# An antibody Fv against an ArsR family regulator

The target was an ArsR family transcriptional regulator from Alteromonadales. The site in question lay mostly on helices, with smaller contributions from strands and a loop, and it mixed lysines and arginines with neutral polar and hydrophobic side chains.

Target sequence: MLKIQANDSNVMDIFKALADANRRKVIEALYEEDGLSIKQLTHGSTISRQAMTKHLNILIRSKIVTAEFSGKERVHKLNPKAVKVLFDWLAPFAQQWDVRLERLAQQLGEKE

Starting Fv: VH: QITLKESGPTLVKPTQTLTLTCTVSGFSLTDSWVHWIRQPPGKALEWLGVIDDEDEKTYNAAFMSRLTITKDNSKNQVVLTMNNMDPVDTATYYCARQEIQGNGFDYWGQGTLVTVSS VL: DIQMTQSPSSLSASVGDRVTITCKASQDIFGLLAWYQQKPGKAPKLLIYDESKRATGVPDRFSGSGYGTDFTFTISSLQPEDIATYFCQQGGSDTWTFGQGTKLEIK

A model of the two together, with the target as the first chain:
Amino acid sequence: MLKIQANDSNVMDIFKALADANRRKVIEALYEEDGLSIKQLTHGSTISRQAMTKHLNILIRSKIVTAEFSGKERVHKLNPKAVKVLFDWLAPFAQQWDVRLERLAQQLGEKE
Amino acid sequence: QITLKESGPTLVKPTQTLTLTCTVSGFSLTDSWVHWIRQPPGKALEWLGVIDDEDEKTYNAAFMSRLTITKDNSKNQVVLTMNNMDPVDTATYYCARQEIQGNGFDYWGQGTLVTVSS
Amino acid sequence: DIQMTQSPSSLSASVGDRVTITCKASQDIFGLLAWYQQKPGKAPKLLIYDESKRATGVPDRFSGSGYGTDFTFTISSLQPEDIATYFCQQGGSDTWTFGQGTKLEIK
């Protein structure tokens, strides 16, 4: 059965934004530490500040990242609503796998 | 108030080097990026390159072999240098601001027409 | 580099008409698109950034929209002062690319 989410364009924007390795590294950095500036995210990176700024703007437009000012600096945080949208889209597929694995375990008689 | 103004020679001979200075006011070059754009008479806008708030540069591939952008934050100046000028490089040259927090070029200089001829 | 194909190249319309100009990007630019107005002998003026956001002081009759690689600029009710050339510009890659422009004239 196809499960249709209420905002298919939002899900597509999230997937497109995640299709880049540098953008996934940004998400990982923000998961570990919220409130990072562009300078902090660029530090030690192999990409330029210009490229980092474009990646952050893509993530903000897709709603995966939010930005706010701390003094004069723009700082970035993960948006938990975007993570939930992605999880809700994936959950039915994963749930079917869990049911299949549980049924197999019952047939084999290996689990309590 | 935010301004940008291009200055430099308006007539250059073929093979010579063009040097243009963009003098900015009302904002800091440590908070913004400055782009150079040109427009041949009656033609479309053509992006040349950018220098960012930390002096990193990106150039249009078609010009990168002869184009240099530098800046001096204390003098509020961004300098374009273009080697080996040719009559096809005749154009109005603009500098424009991109704010770090924003997109698009929100403030432009008035432009300066550079004519390349013998 | 990302190519921006703008259409039409020229357009004539009457005061009060709805005017539509389109740009197509050669690849996804994630809505990082701007629209500029350029009057003869003047520098371009930013009207729309981030696909649909109006710059400060830009009248409500100017709007932008888009989906995927296709972007639209609209003047809802053309005014005499809107005579200009209009350009789109992408910022979704390592470079910045302009469309070739649309010359707008009033009948």

All structures and effects described here came from computation, and none was measured in an experiment. Binder residues carry the prefix H: for the heavy chain or L: for the light chain, while target residues have no prefix. Numbering is sequential along each chain and follows no antibody scheme.

The starting Fv could not be placed on the target with any confidence. It served as the first running best, and each candidate was made from, and compared with, the running best of its time.

## CDR-H1 and CDR-L2

The first candidate had phenylalanine in place of H:Trp33, in CDR-H1, and was a far better predicted binder. The Fv now took up a defined position, with H:Phe33 lying against Arg49, Gln50 and Thr53. A phenyl ring can cover the nonpolar portions of such polar side chains, and the larger indole may have been too bulky, although there was no reliable earlier complex to compare. This candidate became the running best.

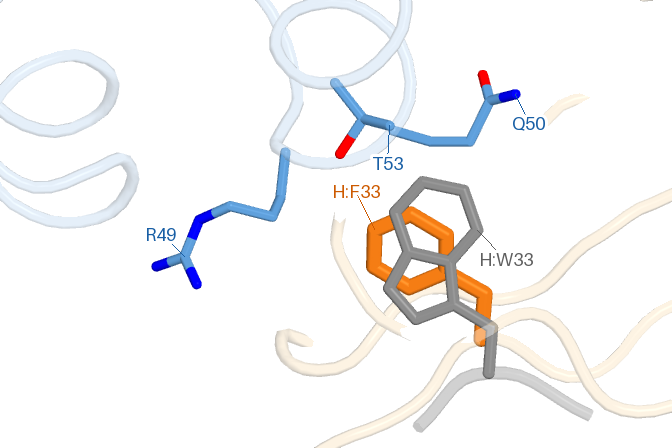
Phenylalanine (orange) in place of H:Trp33 (gray), with the target's Arg49, Gln50 and Thr53 in blue. The close-ups each come from a single predicted structure, whose polar contacts are dashed; only those that persist from model to model count as bonds in the text.

Histidine in place of H:Phe33, together with tryptophan in place of L:Asp50 in CDR-L2, gave much lower predicted affinity. Beforehand, the phenylalanine had rested on Arg49, Gln50 and Thr53, and L:Asp50 had shared a backbone hydrogen bond with Arg61. Afterwards no dependable binding mode remained. Either the more polar ring or the bulky replacement of an acid near an arginine could have been responsible, and neither was kept.

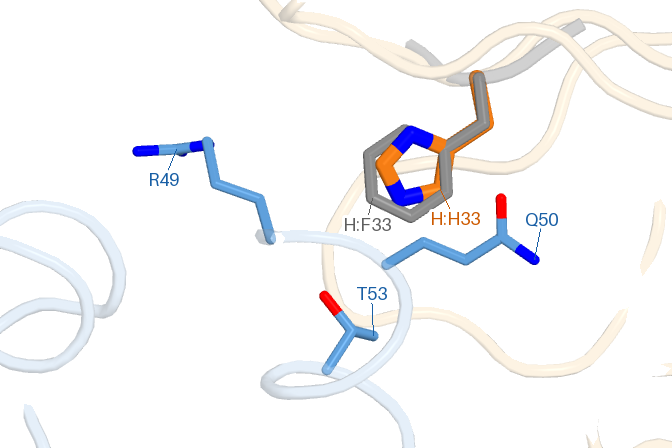
Histidine in place of H:Phe33, shown with Arg49, Gln50 and Thr53.

Tryptophan in place of L:Glu51, also in CDR-L2, was predicted to be harmful. The glutamate had formed a salt bridge with Arg61, whereas the indole simply lay against that arginine. Elsewhere, Lys54 gained a salt bridge from L:Asp94 and lost its packing with L:Trp96. Aromatic rings often pair well with arginine, but here a countercharge seemed to be worth more, and the glutamate stayed.

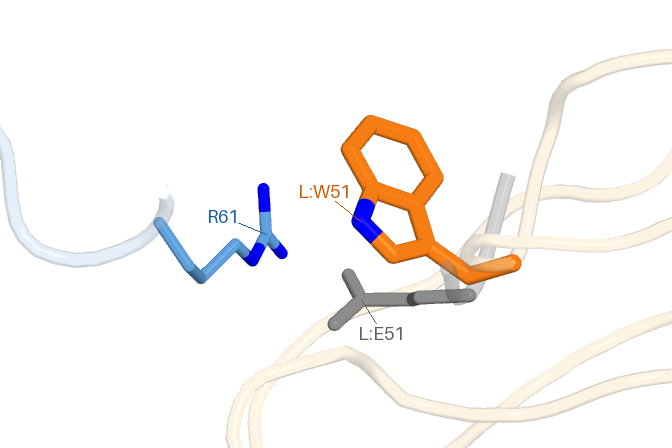
Tryptophan in place of L:Glu51, beside Arg61.

## CDR-L1, CDR-H1 and the CDR3 loops

The next candidate combined alanine in place of H:Gly104 with tryptophan in place of L:Phe30, and its predicted affinity was higher. Position H:104, in CDR-H3, had no consistent contact with the target as either residue. In CDR-L1, L:Trp30 kept the phenylalanine's packing against Lys16 and Ile58 and its backbone hydrogen bond with Arg61, and the wider ring also reached Asp13 and Ala17.

Other contacts shifted too. H:Gln101 gained a backbone hydrogen bond with Asn57 while losing its bond to His76, and L:Asp94 paired with Lys54. H:Phe33 drew away from Thr53, and H:Asp52 lost a hydrogen bond to the Gln50 backbone. The larger ring might have helped, or alanine might have stiffened CDR-H3, but this candidate could not separate the two. Both substitutions entered the running best.

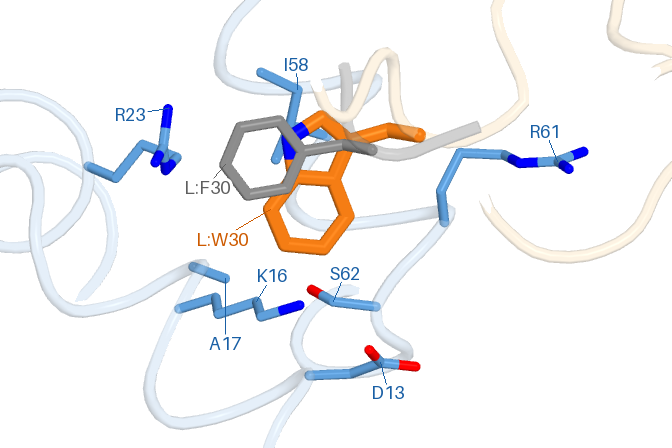
Tryptophan in place of L:Phe30, among Asp13, Lys16, Ala17, Arg23, Ile58, Arg61 and Ser62.

Histidine in place of H:Phe33, this time alone, made a far poorer predicted binder. The imidazole met Arg49 and Gln50 just as the phenyl ring had, and the only contact lost was between H:Ile100 and Ile38, which hardly explained so large a drop. Since tryptophan had also fared badly here, the position appeared to need a ring that was both nonpolar and of moderate size. H:Phe33 was retained.

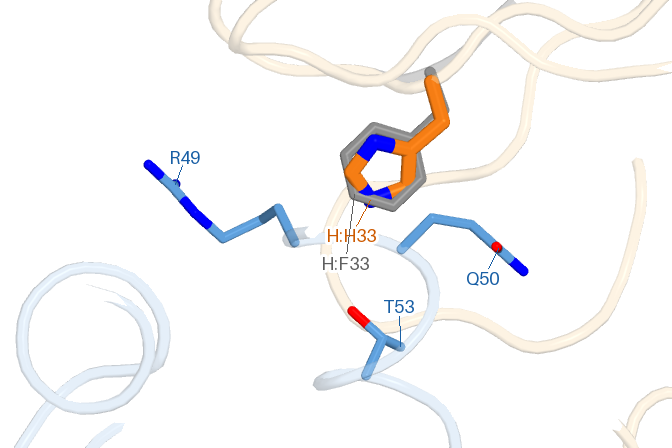
Histidine in place of H:Phe33, with Arg49, Gln50 and Thr53 drawn alongside.

Proline in place of L:Gly31, in CDR-L1, was predicted to be harmless but brought no gain. Glycine had only grazed Arg61, while proline settled against both Ile58 and Arg61. H:Gln98 gained a hydrogen bond to Gln50, L:Leu32 reached Lys54, and L:Trp30 exchanged its packing on Lys16 for Arg61, but H:Asn103 let go of Asn57. Gains and losses may have cancelled, and the running best kept its glycine.

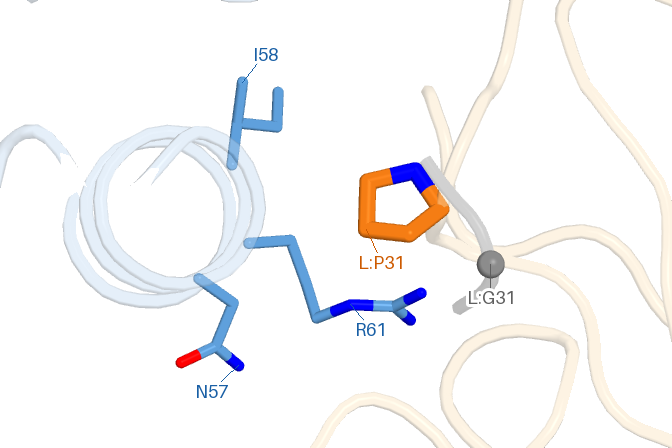
Proline in place of L:Gly31, near Asn57, Ile58 and Arg61.

With aspartate in place of H:Asn103 in CDR-H3 and alanine in place of L:Gly91 in CDR-L3, predicted affinity was essentially unchanged. The asparagine had packed against Asn57 and hydrogen-bonded to it, whereas the aspartate scarcely reached it. Position L:91 only brushed Lys54, with or without the methyl group. H:Gln101 picked up contact with Ile38 and a hydrogen bond to His76, which perhaps offset the loss. Neither substitution was carried forward.

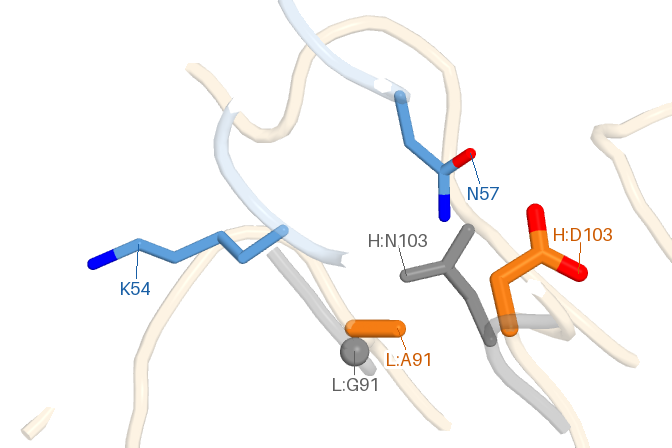
Aspartate in place of H:Asn103 and alanine in place of L:Gly91, with Lys54 and Asn57.

Glutamate in place of L:Gly31 was predicted to be very harmful. The glycine had sat at the edge of Arg61, so a salt bridge was conceivable, yet the Fv no longer found a reliable position on the target. Given that compact proline had been tolerated, a long, charged side chain may have been hard to accommodate there. The candidate was set aside.

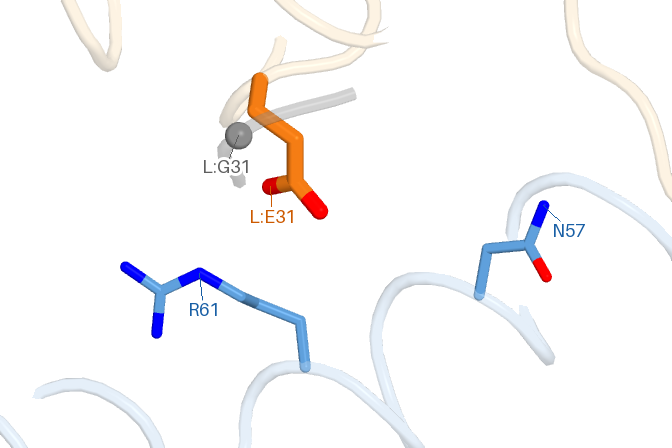
Glutamate in place of L:Gly31, shown with Asn57 and Arg61.

## CDR-H2 and CDR-H3

Proline in place of H:Asp53 and tyrosine in place of H:Glu54, both in CDR-H2, produced a much poorer predicted binder. Each acid had lain against Arg49 and formed a salt bridge with it, and without them no convincing complex emerged. Loss of charge pairing was a likely cause, though proline could also have distorted the loop. The blame could not be divided, and both acids stayed.

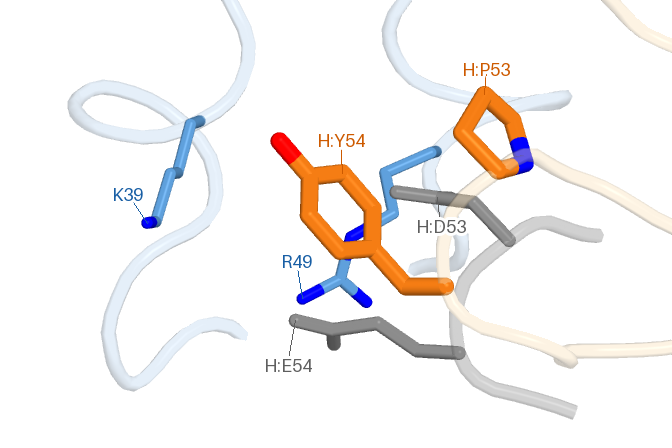
Proline in place of H:Asp53 and tyrosine in place of H:Glu54, with Lys39 and Arg49.

Histidine in place of H:Gln101, in CDR-H3, was predicted to be helpful. Glutamine had rested against Phe69 and Arg74. Histidine rested against Ile38 and Arg74, kept the backbone hydrogen bond with Asn57 and added a hydrogen bond to Arg74. Nearby, H:Gln98 formed a hydrogen bond to Gln50. The imidazole plausibly suited this mixed patch because it offered a flat surface to the isoleucine and an acceptor nitrogen to the arginine. This became the running best.

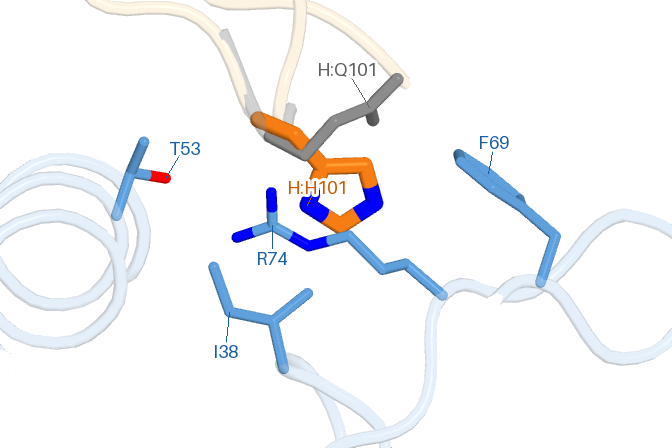
Histidine in place of H:Gln101, among Ile38, Thr53, Phe69 and Arg74.

Predicted affinity was far lower with tryptophan in place of H:Asp52. This CDR-H2 aspartate had been tucked against Arg49 and Gln50 and, in the current running best, hydrogen-bonded to the backbone of each. With tryptophan, the placement of the Fv became uncertain. A short carboxylate can approach backbone amides closely and accept their hydrogen bonds, whereas an indole probably could neither fit nor replace those bonds. The aspartate was kept.

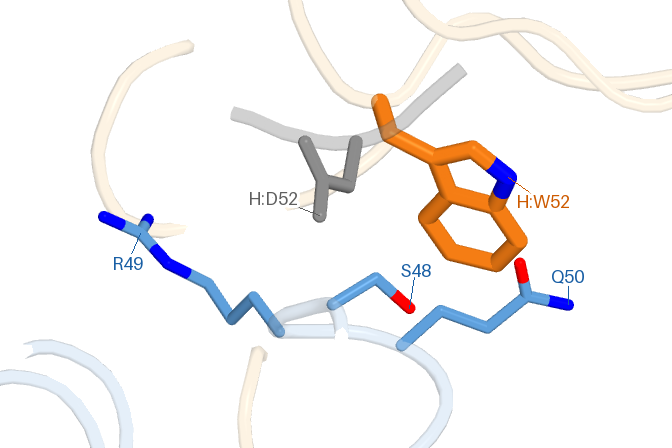
Tryptophan in place of H:Asp52, shown with Ser48, Arg49 and Gln50.

## The light-chain loops and neighbouring CDR-H3

Glutamate in place of L:Leu32, in CDR-L1, made a far poorer predicted binder. Leucine had packed against Asn57 and Arg61, and glutamate traded that for a salt bridge with Arg61. CDR-L3 gained contacts, with L:Ser93 making a backbone hydrogen bond to Lys54 and L:Trp96 meeting Gln50 and Lys54. However, H:Gln98 lost its bond to Gln50, and H:His101 lost both Ile38 and its hydrogen bond to Arg74. The new charge pair apparently could not repay the lost nonpolar packing and the loosening of CDR-H3, so leucine remained.

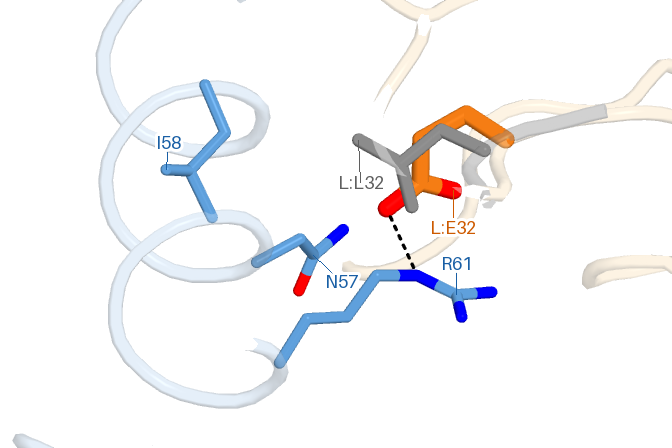
Glutamate in place of L:Leu32, near Asn57, Ile58 and Arg61.

Glutamine in place of L:Trp96, in CDR-L3, was predicted to be harmless, though no improvement. Both side chains made only glancing contact with Gln50, which suggested that the indole contributed little directly. The hydrogen bond between H:His101 and Arg74 disappeared without evident cost, so that bond alone probably did not account for the histidine's advantage. The running best was unchanged.

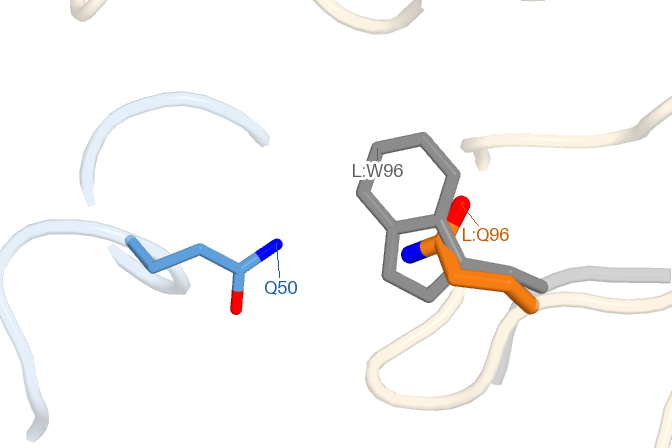
Glutamine in place of L:Trp96, beside Gln50.

A candidate with methionine in place of L:Leu32 and proline in place of L:Gly92 was neither a better nor a poorer predicted binder. Methionine covered Asn57 and Arg61 as leucine had, consistent with a preference for a nonpolar side chain there. In CDR-L3, glycine had skimmed Lys54 and Ile58, and proline sat more firmly on Ile58. The pair offered no net benefit and was not adopted.

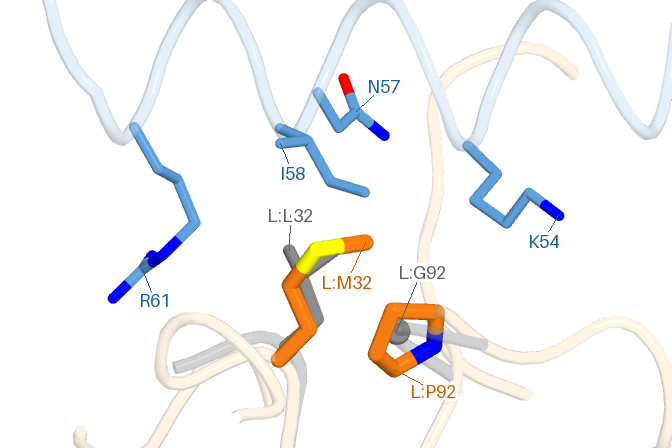
Methionine in place of L:Leu32 and proline in place of L:Gly92, with Lys54, Asn57, Ile58 and Arg61.

Phenylalanine in place of L:Trp30, a return to the starting residue, left predicted affinity about level. In this background either ring lay against Lys16 and Ile58, with the backbone hydrogen bond to Arg61 intact, while L:Leu32 shifted from Asn57 to Ile58. The indole therefore appeared dispensable. That hinted at a role for H:Ala104 in the earlier joint gain, but H:His101 had arrived in between, so the matter stayed open. The running best kept tryptophan.

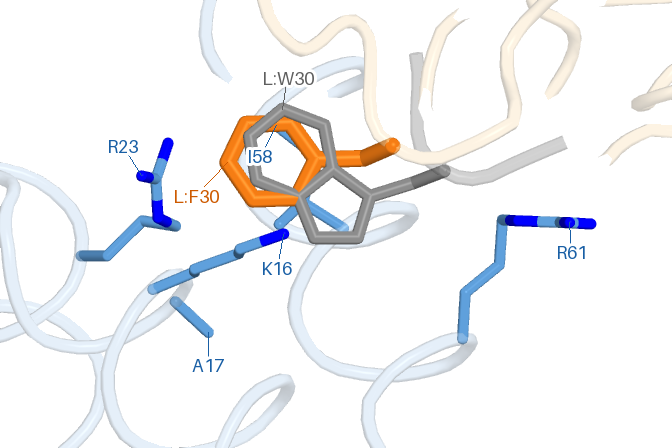
Phenylalanine in place of L:Trp30, among Lys16, Ala17, Arg23, Ile58 and Arg61.

Tryptophan in place of H:His101, with asparagine in place of L:Trp96, was predicted to be strongly harmful. H:Trp101 kept Ile38, Arg74 and the backbone bond with Asn57 and spread onto Phe69 and His76, but made no hydrogen bond to Arg74. L:Asn96 hydrogen-bonded to Lys54, where its predecessor had merely brushed Gln50, and L:Ser93 added a backbone bond to the same lysine. Meanwhile H:Gln98 lost its bond to Gln50, and both H:Asn103 and L:Leu32 lost their packing on Asn57. The large ring may have wedged the neighbouring loops away, though neither substitution was tested alone. Both were dropped.

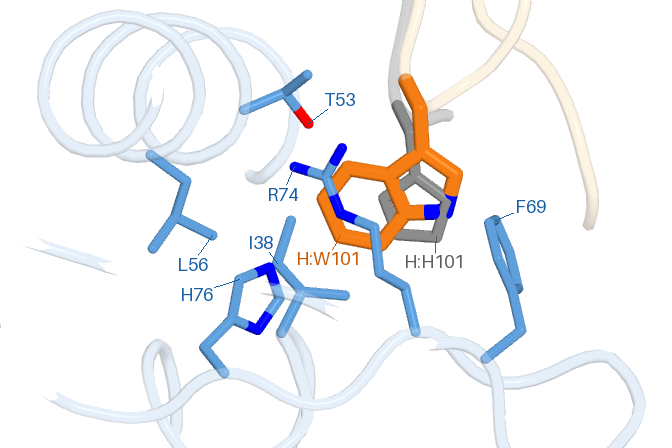
Tryptophan in place of H:His101, with Ile38, Thr53, Leu56, Phe69, Arg74 and His76.

Lysine in place of L:Gly31 gave much lower predicted affinity. Where glycine had lightly touched Arg61, lysine left the Fv without a credible docking position, and it was not kept. Repulsion from the arginine was possible, but glutamate had failed in the same way. The simpler inference was that this position accepted compact, uncharged residues and rejected long ones of either charge.

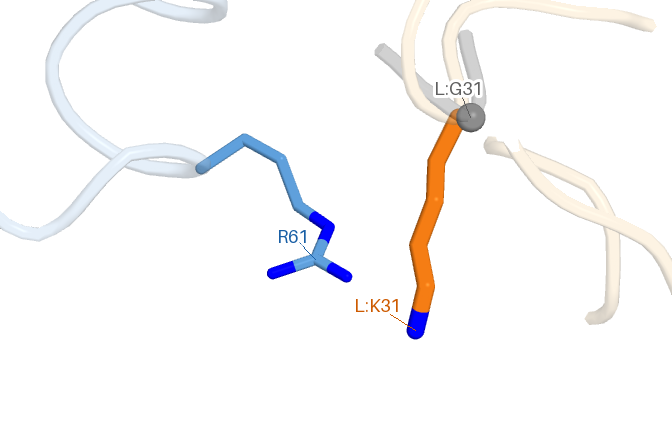
Lysine in place of L:Gly31, shown with Arg61.

## The whole interface

The best design overall carried phenylalanine in place of H:Trp33, histidine in place of H:Gln101, alanine in place of H:Gly104 and tryptophan in place of L:Phe30. It was a far better predicted binder than the starting Fv, although confidence in its modelled interface was only moderate.

Final Fv: VH: QITLKESGPTLVKPTQTLTLTCTVSGFSLTDSFVHWIRQPPGKALEWLGVIDDEDEKTYNAAFMSRLTITKDNSKNQVVLTMNNMDPVDTATYYCARQEIHGNAFDYWGQGTLVTVSS VL: DIQMTQSPSSLSASVGDRVTITCKASQDIWGLLAWYQQKPGKAPKLLIYDESKRATGVPDRFSGSGYGTDFTFTISSLQPEDIATYFCQQGGSDTWTFGQGTKLEIK

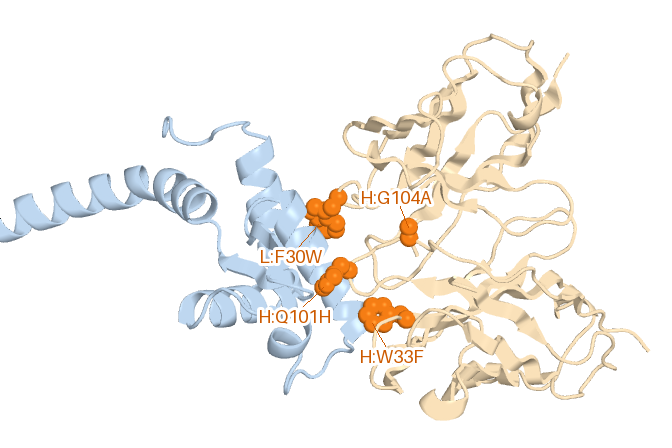
The final complex, with the target in pale blue, the binder in pale orange and the side chains that differ from the start as orange spheres.

Against this basic site, the predictions favored acids at particular positions, combined with closely fitted nonpolar side chains. Around Arg49 and Gln50 they favored phenylalanine at H:33 over tryptophan or histidine, a short hydrogen-bond acceptor at H:52, and the acidic pair at H:53 and H:54, which was only tested jointly. Between Ile38 and Arg74 they favored a small polar ring at H:101. Around Ile58 and Arg61 they favored an acid at L:51, leucine or methionine at L:32 and glycine or proline at L:31, with phenylalanine or tryptophan serving about equally at L:30. The final model also paired H:Asp31 with Lys39, L:Asp28 with Lys16 and L:Asp94 with Lys54, but those positions were never varied, and the contribution of H:Ala104 was never isolated.

The predictions argued against tryptophan at H:52 or L:51, long charged side chains at L:31, and giving up nonpolar packing at L:32 for a salt bridge. CDR-L3 tolerated several substitutions without gaining from them. In general, a new contact did not raise predicted affinity when it came at the cost of the hold that CDR-H3 had on the target.